# Fitting a minibinder to alkaline shock protein 23

The binding site on bacterial alkaline shock protein 23 poses a problem of mixed chemistry. Its helices display greasy isoleucine, valine and methionine side chains among charged ones, and its loops add exposed backbone. Burying nonpolar surface is generally favorable, but any polar group covered along with it gives up water and needs a new partner.

Here a 79-residue minibinder is changed one variant at a time, each made from the best design so far and compared with it. All structures and binding outcomes are computed, not measured in a laboratory.

Target sequence: MVNVADYTNKNLGKVEIAPEVLSVIAIIATSEAEGISGHFADLKNTNLEKINHKNFNKLLKIDAKEEGINIDVYCSLKHGTKISKAASNIQSAIFNSIKTMTAIELNQINVHITHITVEK

Starting binder: PDFPPEQLRFLLDAFKRGAFREYRRPALYLLFAMTKDRERFVRELEEAIEELKEEAEDEEEEEMVRELEEVLEEIRRAA

Co-folded model of the target and the binder:
């Protein structure tokens, strides 16, 4: 469980959020990014039979440390995507989505572009 | 990995505020796949949807509730 009060600038007592909820928020924010490919892109047109959460086990990592919560995302981009712009957009999407939904301000969001895919 | 289903209401409240508009289905599918106690997930999701249905105040919220009811039905068939 992640205690929201530990990662906000308010002393509100104890509110807890499951790491699975944080993971889903970050996965969806990444899936929405322009230029995204691979498993994150597949979510847009998925269904219950196709969904496999294990595909994301090594693609999204959440680490709650004393200095804050860090997220590492490993993703691929479509050929022709501006890498630095896409990485920055993914960082902003994850940060803003988690802040808006949970009030948590993430410490670091590390975007690792692992490969480039040809058209899909 | 344990997922406390009572946090479903938190997620559905975010949907009311416009979160994940095109991705509500994938979000719920992922959470269902991550849960150990699928029968409890179904019960908690149903209860949360019923509460939102009673609270729905406009057509957009009613449309969201209809979408969530479709997802619940899909999950029940898969369970």

## The aromatic side chains

The first variant, Tyr23→Gln, is a poorer predicted binder than the starting design. From a binder loop, tyrosine lies against the target's Ile28, Ser31, Glu32 and Lys44. Glutamine keeps only Ile28 and Glu32, which suggests that the broad ring covers this partly polar patch better.

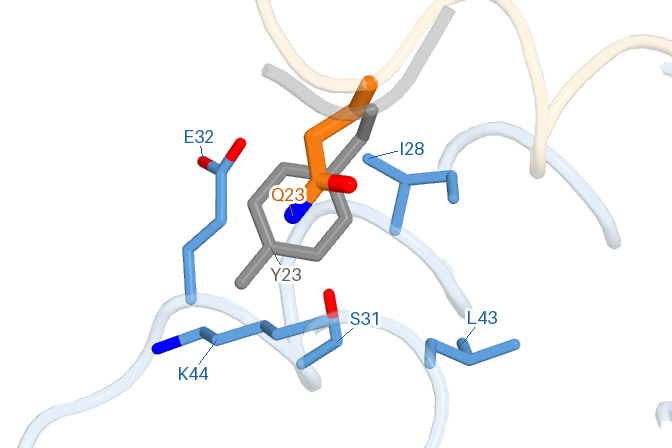
Tyr23→Gln, with the old side chain in gray, the new one in orange, and target residues including Ile28, Ser31, Glu32 and Lys44 in blue. Only one of the repeated predictions is pictured each time, with dashes for its possible hydrogen bonds; the text goes by what most predictions agree on, which may be fewer bonds.

Combining Phe3→Leu with Tyr29→Glu gives a much poorer predicted binder. Phe3, in the binder's opening loop, originally meets the target's Ala18, Glu20 and Val21, while Tyr29, in its second helix, covers the target's Asn47, Leu48 and Ile51. The variant cannot be placed reliably, so its contacts are unknown, and either substitution could be responsible.

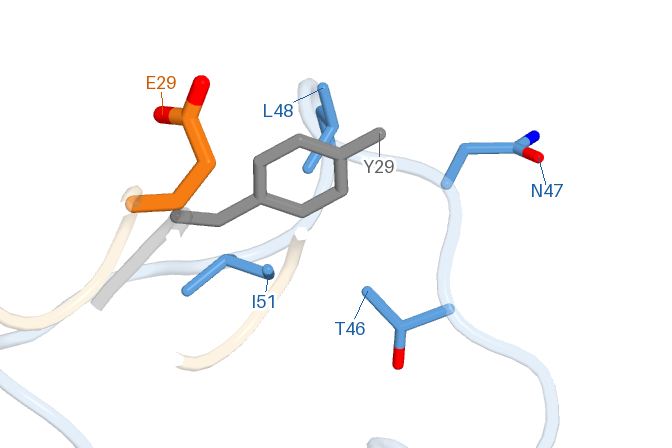
Tyr29→Glu beside the target's Asn47, Leu48 and Ile51.

With Phe20→Leu and Glu74→Arg, the design is also a much poorer predicted binder. In the binder's middle loop, Phe20 touches the target's Ile25, Ile28 and Met101, and leucine loses Ile25. Arg74, in the fourth helix, rests more fully on the target's Leu48 and forms a salt bridge with its Glu49. Reduced loop packing may outweigh that gain, though the effects are not separated.

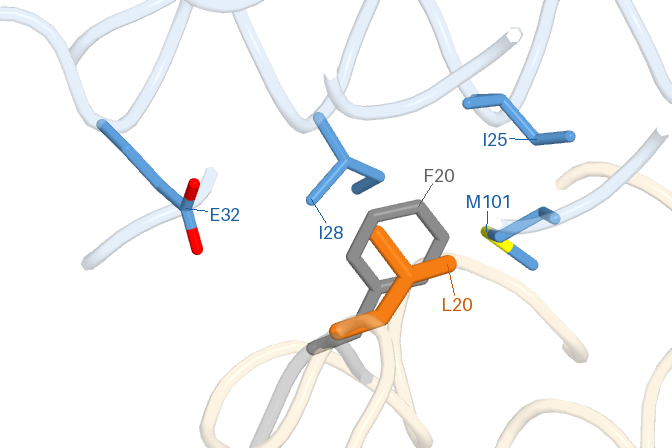
Phe20→Leu among the target's Ile25, Ile28 and Met101.

## The binder's first two helices and the loop between them

Gln7→Phe makes a much poorer predicted binder. From the first helix, glutamine hydrogen-bonds to the backbone of the target's Glu16 and Ala18 and leans on its Ile17. Phenylalanine cannot form those bonds, a plausible reason why no dependable complex emerges.

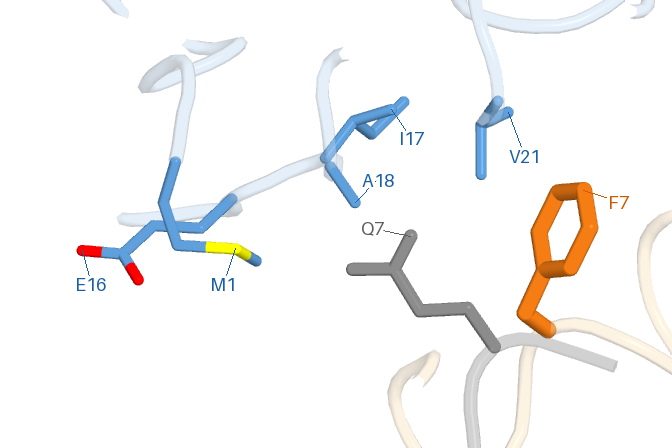
Gln7→Phe next to the target's Glu16, Ile17 and Ala18.

The variant carrying Phe3→Tyr and Leu30→Thr is a much poorer predicted binder too. It adds a hydroxyl to the ring near the target's Val21 and shortens a second-helix side chain that meets the target's Ile51, His53 and Phe56. Its placement is too uncertain to show which change matters.

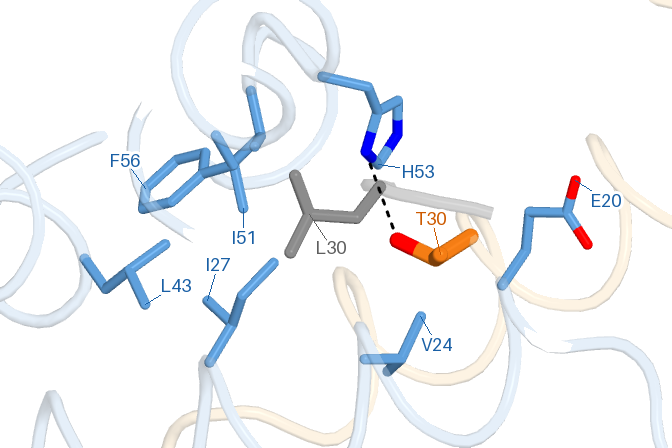
Leu30→Thr facing the target's Ile51, His53 and Phe56.

Back in the middle loop, Tyr23→Arg yields a poorer predicted binder. Like glutamine, arginine retains the target's Ile28 and Glu32 but loses Ser31. It also brings a positive charge close to the target's Lys44. Repulsion may contribute, but the missing ring is the explanation that fits both variants.

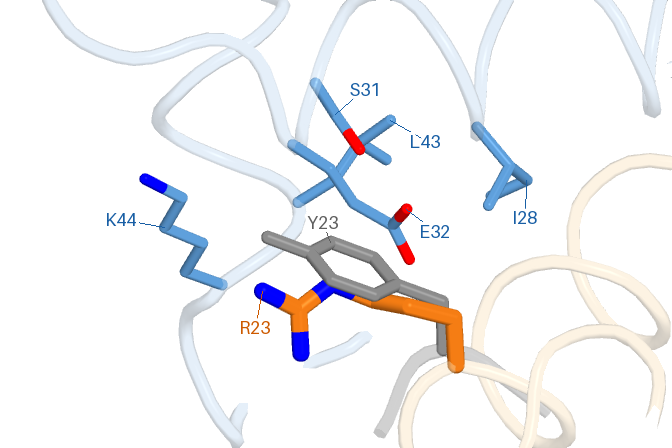
Tyr23→Arg near the target's Ile28, Glu32 and Lys44.

Phe20→Asn is a poorer predicted binder. The small polar amide gives up the target's Ile25, Ile28 and Met101 and only grazes Glu32. The binder's Phe15 moves into contact with that methionine, apparently without making up for the lost hydrophobic burial.

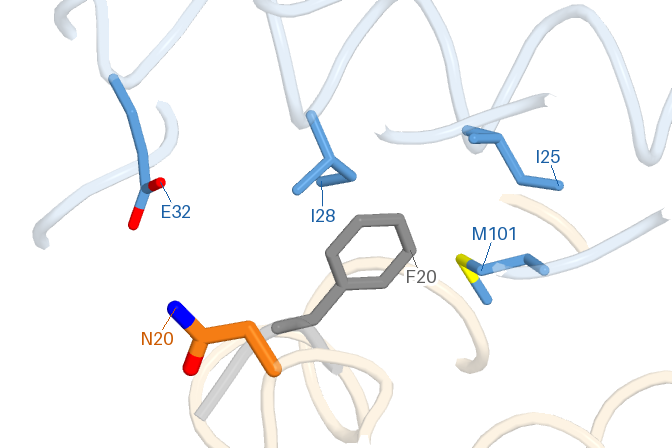
Phe20→Asn with the target's Ile25, Ile28, Glu32 and Met101.

Next comes Gln7→Met, a much poorer predicted binder with no trustworthy bound arrangement. Methionine is flexible and close to glutamine in size, so the likely problem is the loss of the amide that bonds to the target's backbone.

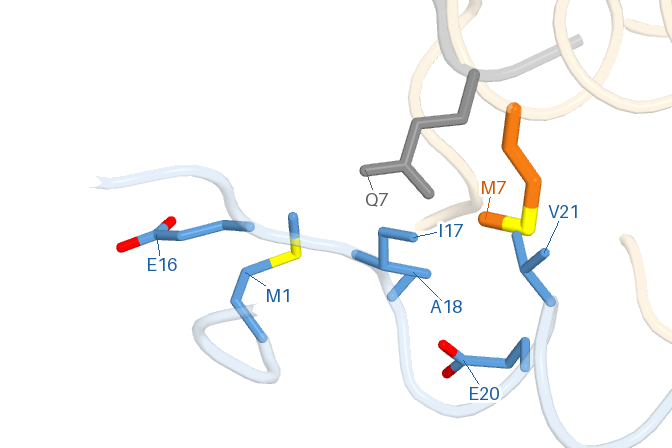
Gln7→Met alongside the target's Glu16, Ile17 and Ala18.

Together, Gln7→Tyr and Leu11→Ala produce a much poorer predicted binder. Tyrosine rests on the target's Ala18 and Val21 but lacks the backbone hydrogen bonds, and alanine loses Leu11's faint contact with the target's Met101. The result fits the earlier Gln7 variants, although the alanine may share responsibility.

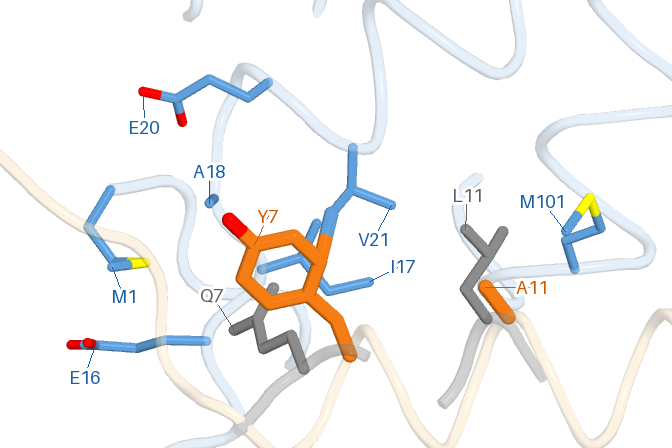
Gln7→Tyr and Leu11→Ala with the target's Glu16, Ala18, Val21 and Met101.

Pairing Phe20→Trp with Tyr29→Asn also leaves a much poorer predicted binder. Tryptophan keeps phenylalanine's contacts and adds the target's Ser97, whereas asparagine holds the target's Leu48 but loses Asn47 and Ile51. The binder's Gln7 also loses its hydrogen bond to the target's Ala18. Either the bulkier ring or the smaller helix residue could be disturbing the fit.

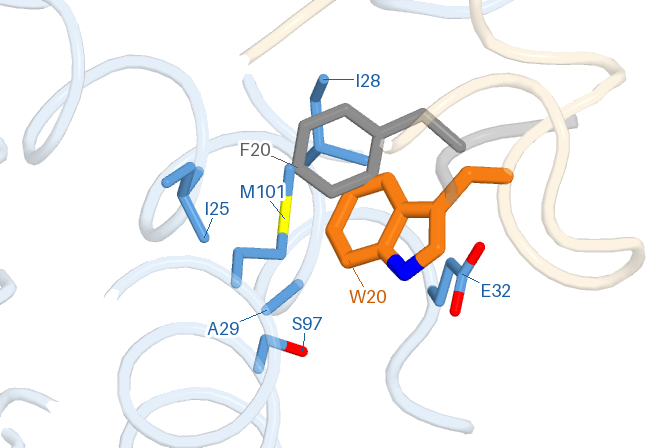
Phe20→Trp against the target's Ile25, Ile28, Ser97 and Met101.

## The polar edges

Pro1→Ser is a much better predicted binder and replaces the starting design as the best design so far. Proline only brushes the target's Glu20. Serine settles against it, and the backbone of the binder's Asp2 gains a hydrogen bond to the same glutamate, while Pro4 leaves the target's Met1. Removing proline's rigid ring probably frees the chain's tip to take this position.

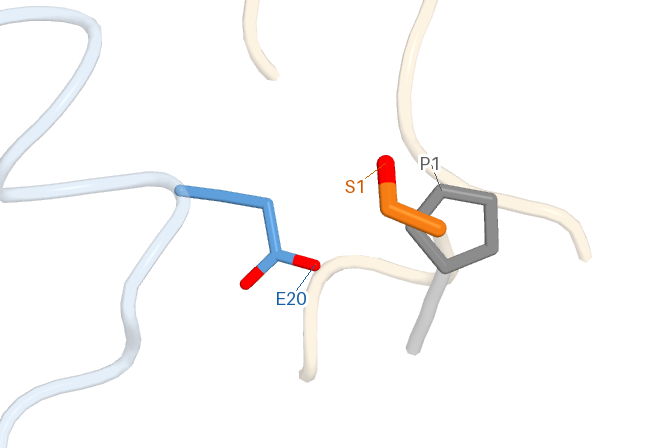
Pro1→Ser beside the target's Glu20.

Adding Ala33→Ser and Arg40→Ala leaves predicted binding about the same, and neither is kept. Alanine at binder position 33 simply touches the target's His53, whereas serine hydrogen-bonds with it and reaches the neighboring Asn52. Position 40, in the binder's third helix, has no lasting target contact either way. The new bonds may only repay the cost of displacing water, or be offset by contacts lost at the target's Thr46 and Asn47.

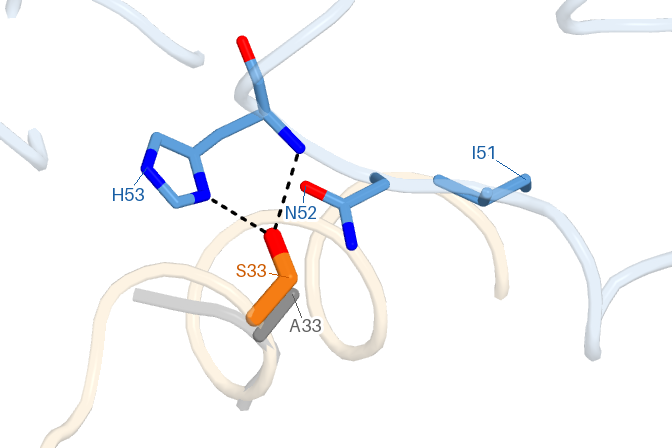
Ala33→Ser near the target's Ile51, Asn52 and His53.

The charge reversal Glu22→Arg gives a poorer predicted binder. Glutamate in the binder's middle loop forms a salt bridge with the target's Lys44, while arginine finds no stable partner. Losing that attraction is the simplest explanation.

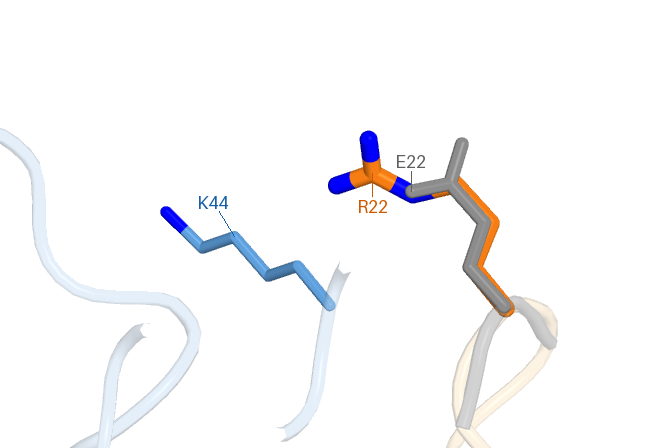
Glu22→Arg with the target's Lys44.

## Around the target's Val24

With Ala14→Gly and Leu31→Ala, the variant is a better predicted binder, and both join Ser1 in the best design so far. Glycine keeps just a trace of Ala14's contact with the target's Met101. Ala31 gives up the target's Glu20 and only skims Val24. Meanwhile, the binder's Phe3 and Leu11 reach that valine, and Gln7 reaches the target's Val21. Smaller side chains may let their neighbors settle closer, though neither substitution can take the credit alone.

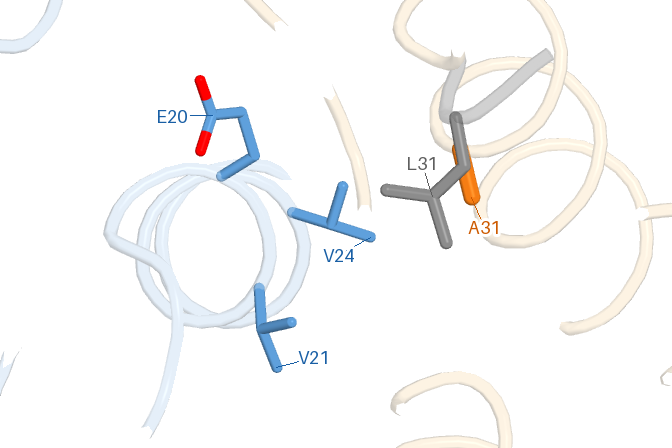
Leu31→Ala facing the target's Glu20, Val21 and Val24.

Leu11→Ile plus Leu30→Glu makes an about equally good predicted binder, and the pair is not carried forward. Isoleucine keeps the target's Val24 and trades Ile25 for Met101. Glutamate stays against the target's His53 and Phe56 but loses Ile27 and Ile51. At least in this pairing, binder position 30 need not be hydrophobic, a tolerance the contacts do not readily explain.

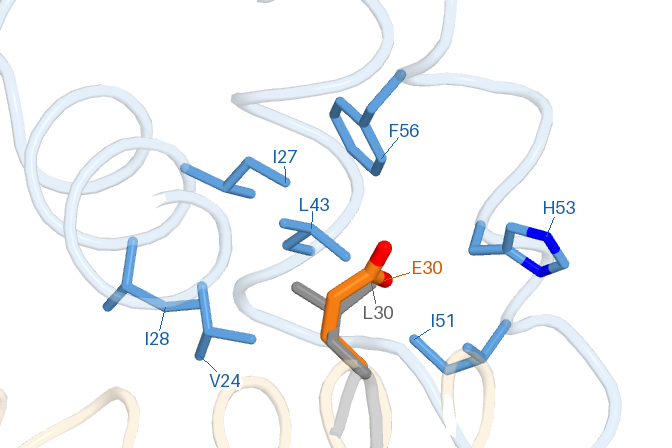
Leu30→Glu among the target's Ile27, Ile51, His53 and Phe56.

Introducing Gln7→Glu and Gly14→Ser results in a poorer predicted binder. Serine, like glycine, hardly reaches the target's Met101. Glutamate keeps the target's Val21 but loses Ile17 and the backbone bonds to Glu16 and Ala18. It has glutamine's shape without its hydrogen-bond donor, making it the likelier cause.

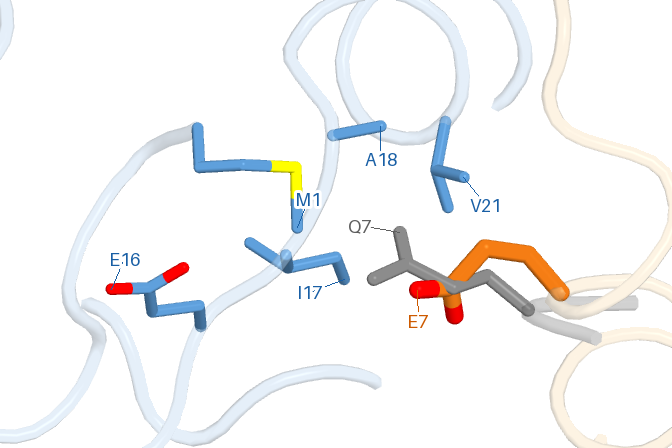
Gln7→Glu next to the target's Glu16, Ile17, Ala18 and Val21.

Leu30→Arg is a much poorer predicted binder. Arginine abandons the target's Ile27, Ile51, His53 and Phe56 for Val24. The binder shifts, and its Met34 loses the target's Val24 and His53. Since glutamate is tolerated here, the trouble may be arginine's length or its positive charge near the target's Lys54.

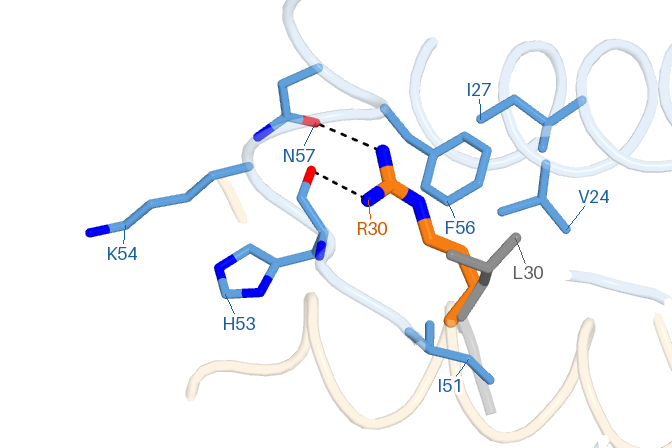
Leu30→Arg with the target's Val24, His53, Lys54 and Phe56.

## The whole interface

The best design overall carries Pro1→Ser, Ala14→Gly and Leu31→Ala. It is a much better predicted binder than the starting design, and its interface is modelled with confidence.

Final binder: SDFPPEQLRFLLDGFKRGAFREYRRPALYLAFAMTKDRERFVRELEEAIEELKEEAEDEEEEEMVRELEEVLEEIRRAA

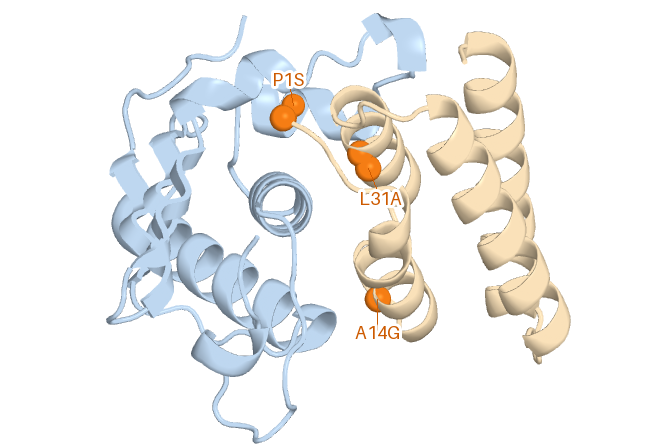
The final complex, with the target in pale blue, the binder in pale orange and the side chains that differ from the start as orange spheres.

The predictions favor a binder that combines hydrophobic coverage with precisely placed polar groups. Position 7 calls for glutamine, whose amide bonds to the target's backbone at Glu16 and Ala18. Phenylalanine at 20 suits the target's Ile25, Ile28 and Met101, tyrosine at 23 spans the adjoining polar patch, and glutamate at 22 pairs with the target's Lys44. Serine is preferred to proline at position 1, and small residues at 14 and 31 are favored as a pair.

The binder's Phe3 and Tyr29 seem worth retaining, although they change only alongside other residues. Leucine suits position 30, with glutamate tolerated in the company of Ile11. The changes to avoid, by these predictions, are removing the amide at 7, giving up the rings at 20 or 23, and placing arginine at 22, 23 or 30.